The target was shikimate kinase from Flavobacteriales: MKISLIGYMGSGKSTIGPELAVLSGLDYYDLDAEIEKHTGYTITETIFNKGELYFRKLEREKLHEILAKDNFVLSTGGGTPCYYDNIDVINKNSLSIYLQYNVKELFERLKGNTAERPLIAHLEGEPLQEYIGKHLFERSTYYDKATVVIKAGKLSNLEILKEIKNYTHE

The starting binder was a nanobody, numbered sequentially along its chain: EVQLVESGGGVVQPGGSLRLSCAASGFTFSDYTMAWYRQAAGIERELIASIYDDGITYYVDSVKGRFTISRDNSENTMYLQMNSLRAEDTGLYYCARASEFSEYFAYWGQGTLVTVSS

All structures and binding effects described here were computed rather than measured, and may be mistaken.

## Round 1: positions 58 and 102

Per the model, substituting binder Tyr58 to Glu and Ser102 to Phe probably lowered affinity relative to the start, which remained the working design. Tyr58 had rested against target His122, and Ser102 had hydrogen-bonded to target Arg56, which a phenyl side chain cannot do. The variant could not be placed reliably, so its contacts were unknown.

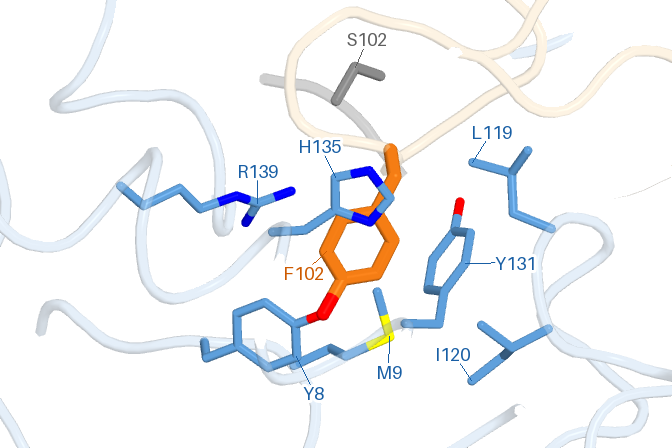
Ser102 to Phe near target Met9, Leu119 and Tyr131, with the old side chain gray, the new one orange and target residues blue. The close-ups each come from a single predicted structure, whose polar contacts are dashed; the text counts only contacts that most of the models share.

## Round 2: positions 100 and 101

After Glu100 to Gln and Phe101 to Val, the binder was predicted to bind more loosely. Glu100 had only grazed the target, whereas Phe101 had lain against target Cys82, Tyr83 and Tyr142. Valine may have covered that patch poorly, though no dependable structure emerged.

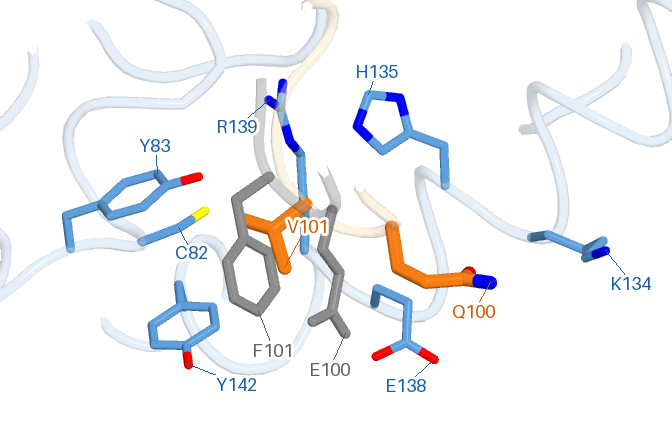
Phe101 to Val and Glu100 to Gln, with target Tyr83, His135, Glu138 and Tyr142.

## Round 3: positions 98 and 104

Ala98 to Thr and Tyr104 to Trp took predicted binding down against the working design. Ala98 had touched target Leu119, and Tyr104 target Ile43 and Ile47. The larger replacements may have crowded these hydrophobic contacts, but their placement was uncertain.

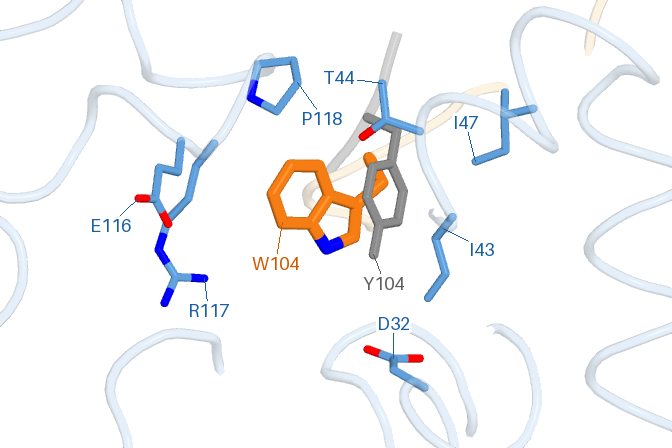
Tyr104 to Trp beside target Ile43, Thr44 and Ile47.

## Round 4: positions 58 and 101

With the binder carrying Tyr58 to Ser and Phe101 to Asp, affinity was expected to rise, and both entered the working design. Ser58 still touched target His122, which binder Leu47 and Val60 now also reached, while binder Thr33 met target Leu119.

Asp101 traded aromatic packing for salt bridges to target Arg56 and Arg139, a hydrogen bond to Tyr83 and a backbone bond to His135. The arginines plausibly offset repulsion from nearby target Glu52. Either substitution could have driven the gain.

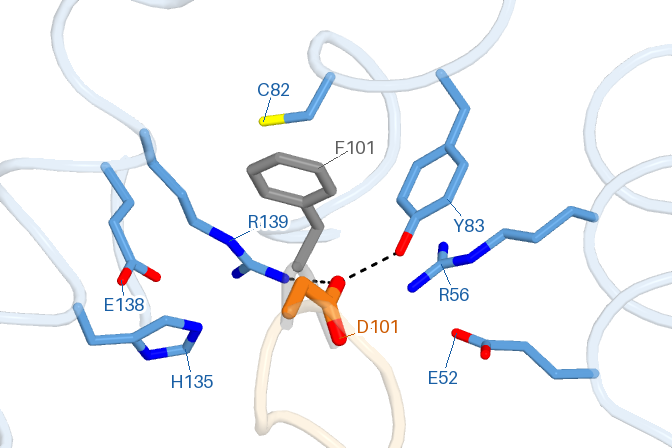
Phe101 to Asp among target Glu52, Arg56, Tyr83 and Arg139.

## Round 5: positions 59 and 104

According to the model, Tyr59 to Lys and Tyr104 to Phe probably lowered affinity sharply. Position 59 only brushed target His122 before and after. Phe104 kept target Ile43 and Ile47 and added Phe55, while binder Leu47 lost its backbone hydrogen bond to His122. These modest changes did not explain so large a fall.

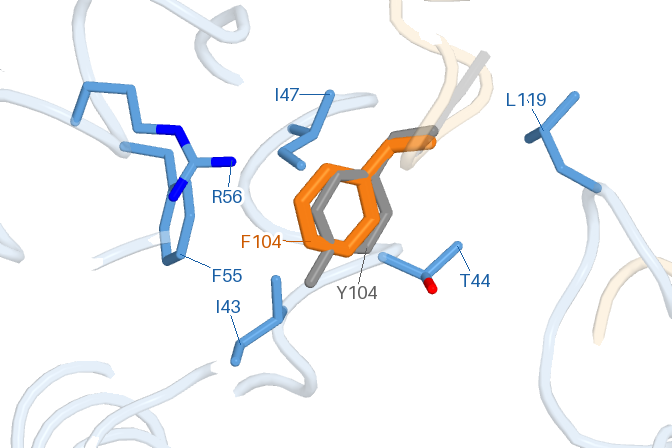
Tyr104 to Phe with target Ile43, Ile47 and Phe55.

## Round 6: positions 33 and 56

After Thr33 to Pro and Ile56 to Thr, the modelled binder held far more loosely and had no trustworthy placement. Thr33 had contacted target Leu119, and Ile56 target Pro127. Proline may have distorted CDR1, and threonine offered less hydrophobic surface than isoleucine.

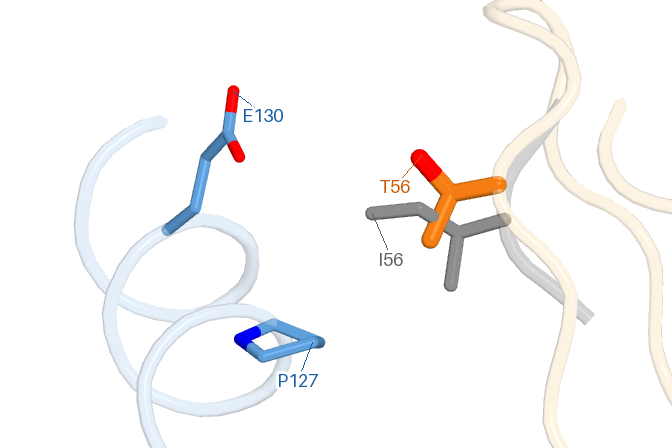
Ile56 to Thr near target Pro127 and Glu130.

## Round 7: positions 101, 102 and 105

Asp101 to Phe, Ser102 to Gly and Phe105 to Tyr sent predicted binding far above the working design, and all three were kept. Phe101 again lay against target Cys82, Tyr83 and Tyr142, with backbone hydrogen bonds to Tyr83, His135 and Arg139. Gly102 retained serine's backbone bond to target Tyr131, and Tyr105 stayed against target Pro118 and Leu119.

Binder Tyr104 and Tyr107 gained contacts with target Phe55 and Glu52, respectively, although binder Glu103 lost its salt bridge to Arg139. Glycine's flexibility may have helped CDR3 seat the restored ring, but no substitution was tested alone.

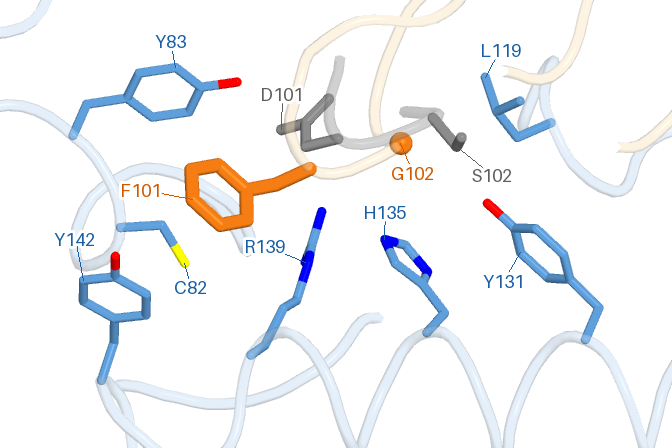
Asp101 to Phe and Ser102 to Gly, with target Cys82, Tyr83, Tyr131 and Tyr142.

## Round 8: positions 52 and 101

A binder carrying Tyr52 to Met and Phe101 to Glu was expected to lose much of its affinity. Tyr52 had hydrogen-bonded to the backbone of target Leu119 and leaned on Leu123 and Tyr131. Methionine lacked that hydroxyl, and glutamate removed the ring facing target Tyr83 and Tyr142. The new geometry remained unresolved.

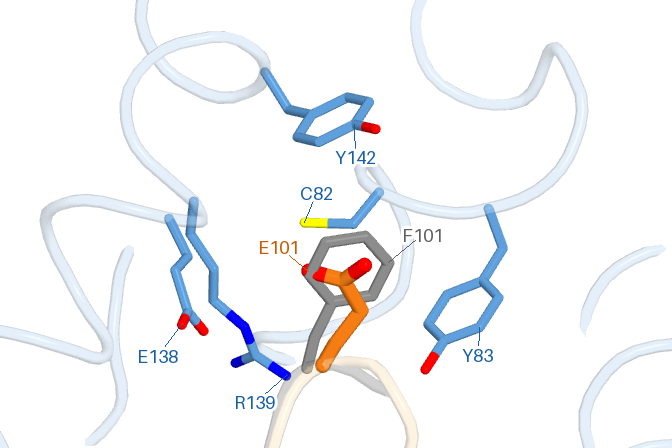
Phe101 to Glu near target Tyr83, Glu138 and Arg139.

## Round 9: positions 53 and 58

Per the model, Asp53 to Thr and Ser58 to Gly probably boosted affinity, and both were carried forward. Thr53 gave up a salt bridge to target Lys134 and found no lasting partner. Gly58 formed a backbone hydrogen bond to target His122.

Binder Ser50 also gained a hydrogen bond to His122, Ser99 to target Tyr83, and Glu103 to the backbone of target Gly78. The interactions that binder Thr33, Leu47 and Val60 had acquired in round 4 were lost. Removing the side chain at 58 may have let the histidine settle differently.

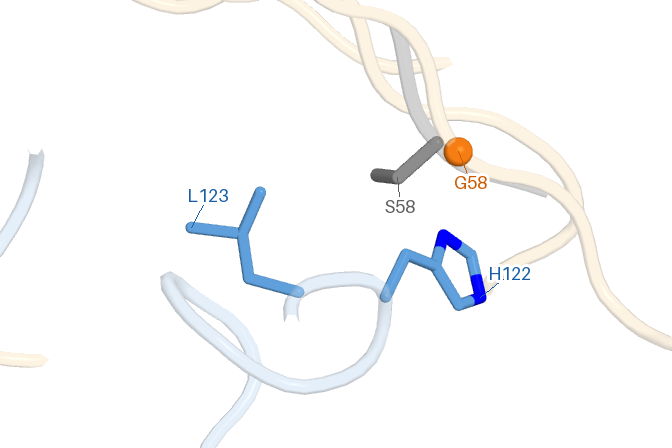
Ser58 to Gly beside target His122 and Leu123.

## Round 10: positions 52, 101 and 105

After Tyr52 to Met, Phe101 to Tyr and Phe105's successor Tyr105 to Leu, binding was predicted to be far looser. Two rings that had gripped the target loop around Leu119 were removed, and the ring facing target Tyr83 gained a hydroxyl. Without a credible structure, the cause stayed open.

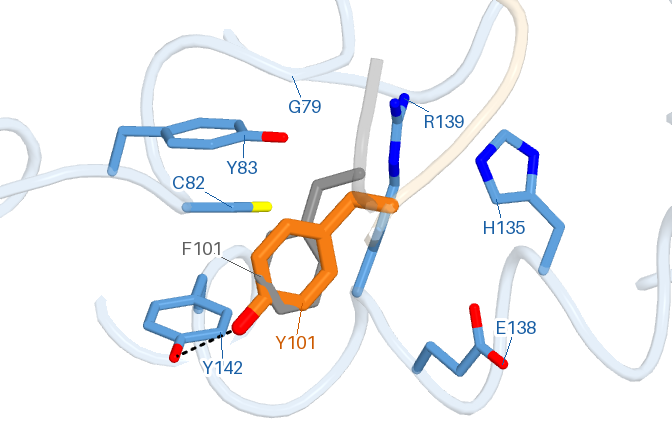
Phe101 to Tyr with target Cys82, Tyr83 and Tyr142.

## Round 11: positions 58 and 101

Gly58 to Thr and Phe101 to Arg put computed binding far below the working design. Thr58 pressed against target His122 and Leu123, but the hydrogen bonds to His122 from binder positions 58 and 50 vanished. Arg101 kept much of the ring's packing and bonded to target Tyr142 and the Cys82 backbone, while binder Ser99 and Glu100 lost their bonds to target Tyr83 and Arg139. Bulk at 58 or positive charge near Arg139 could have been responsible.

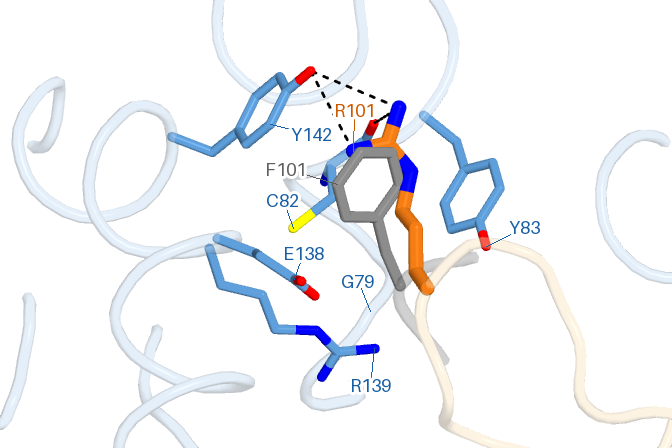
Phe101 to Arg among target Cys82, Tyr83, Arg139 and Tyr142.

## Round 12: positions 101 and 107

With Phe101 to His and Tyr107 to Lys, the binder's affinity was expected to fall steeply. His101 still lay against target Cys82, Tyr83 and Tyr142, though its more polar ring perhaps suited them less. Lys107 lost tyrosine's contact with target Glu52 despite the opposite charges. Binder Ser50, Gly58 and Ser99 lost their hydrogen bonds, and new contacts from binder Thr33 and Glu103 apparently did not compensate.

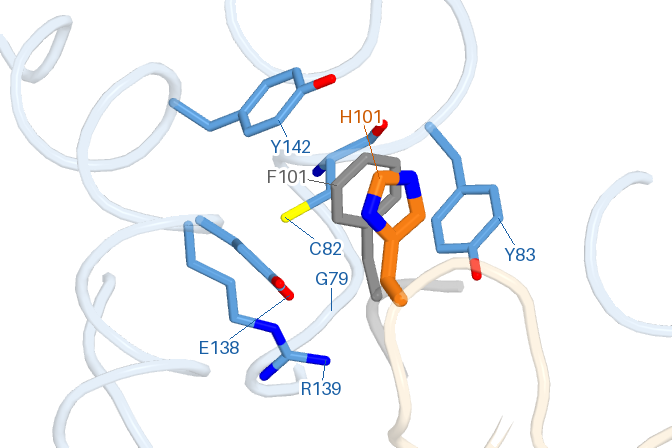
Phe101 to His beside target Cys82, Tyr83 and Tyr142.

## Round 13: positions 58 and 59

The model indicated that Gly58 to Gln and Tyr59 to Ser probably lowered affinity greatly. Position 59 remained peripheral. Gln58, like threonine, lay against target His122 and Leu123, and the hydrogen bonds from binder positions 58 and 50 again disappeared, suggesting that a side chain here obstructed them.

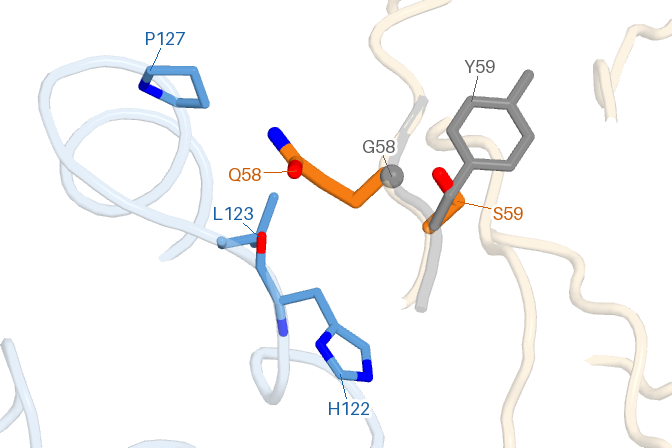
Gly58 to Gln and Tyr59 to Ser, with target His122, Leu123 and Pro127.

## Round 14: positions 58, 59 and 107

After Gly58 to Arg, Tyr59 to His and Tyr107 to Phe, the binder was predicted to hold much more weakly. Arg58 touched target His122 and bonded to its backbone, His59 made no stable contact, and Phe107 stayed against target Glu52. Binder Ser50 once more lost its bond to His122, consistent with crowding at 58. Binder Leu47 and Glu100 also lost contacts, while Gly102 and Glu103 gained others.

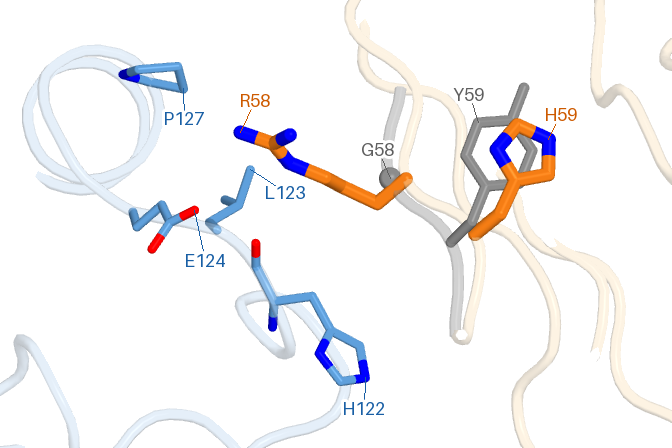
Gly58 to Arg and Tyr59 to His near target His122, Leu123 and Glu124.

## Round 15: positions 54 and 59

Asp54 to Asn and Tyr59 to Asn left predicted binding roughly flat, and the working design was retained. Asn54 removed a negative charge near target Glu130 but scarcely touched it, and Asn59, like tyrosine, only skimmed target His122. Neither that repulsion nor the ring at 59 appeared to matter much.

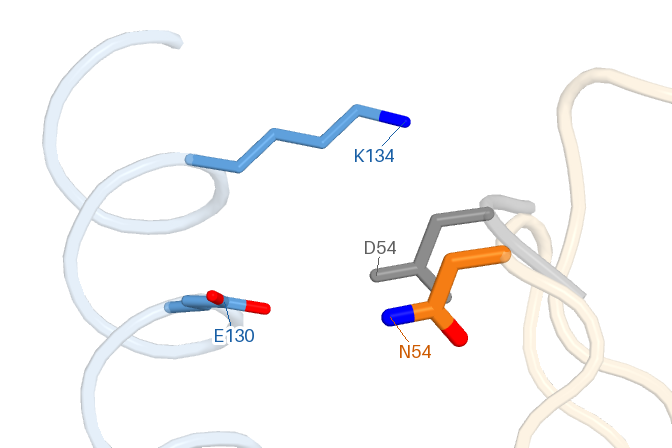
Asp54 to Asn beside target Glu130 and Lys134.

## Round 16: positions 101, 103 and 106

For a binder carrying Phe101 to His, Glu103 to Leu and Ala106 to Tyr, affinity was expected to drop heavily. Phe101 had occupied the patch around target Tyr83, Glu103 had bonded to the backbone of target Gly78, and Ala106 had abutted target Glu52. Leucine could not supply that bond and tyrosine may have been too bulky, but no reliable complex was obtained.

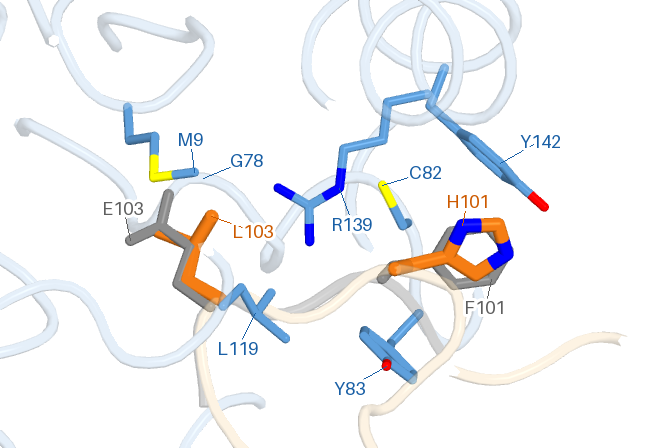
Phe101 to His and Glu103 to Leu, with target Met9, Gly78, Tyr83 and Tyr142.

## The resulting design

The best design was that of round 9, predicted to bind far better than the start, with a confidently modelled interface. It carried Asp53 to Thr, Tyr58 to Gly, Ser102 to Gly and Phe105 to Tyr.

Its sequence was: EVQLVESGGGVVQPGGSLRLSCAASGFTFSDYTMAWYRQAAGIERELIASIYTDGITGYVDSVKGRFTISRDNSENTMYLQMNSLRAEDTGLYYCARASEFGEYYAYWGQGTLVTVSS

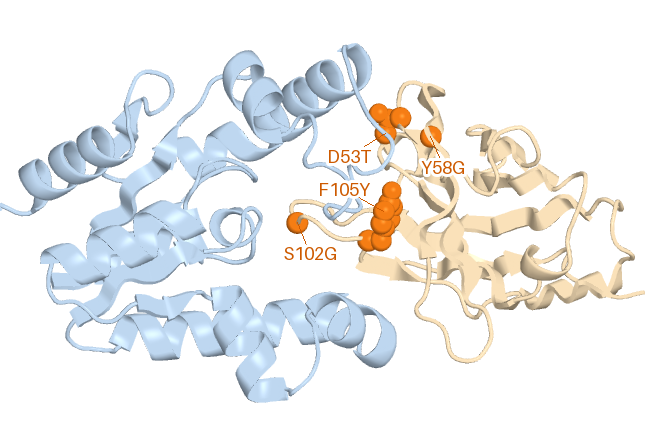
The final complex, with the target pale blue, the binder pale orange and side chains differing from the start as orange spheres.

## What the target asked of a binder

The predictions favored an aromatic CDR3: Phe101 against target Cys82, Tyr83, Arg139 and Tyr142, Tyr104 against target Ile43 and Ile47, and Tyr105 against target Pro118 and Leu119. Small residues at binder positions 102 and 106 and hydrogen bonds from Ser99 and Glu103 accompanied these rings.

In CDR2 they favored Tyr52, bonded to the backbone of target Leu119, and glycine at 58, which with Ser50 engaged target His122. The framework contacts were never varied: binder Arg45, Tyr94 and Trp108 met target Phe48, and Arg45 paired with target Glu45.

The predictions disfavored variants that put a larger side chain at 58, removed the rings at 52 or 105, or altered Tyr104. At 101, aspartate was the only alternative to phenylalanine seen in an improved design, while valine, glutamate, tyrosine, arginine and histidine all accompanied losses. Because substitutions always came in groups, each of these preferences remained an inference.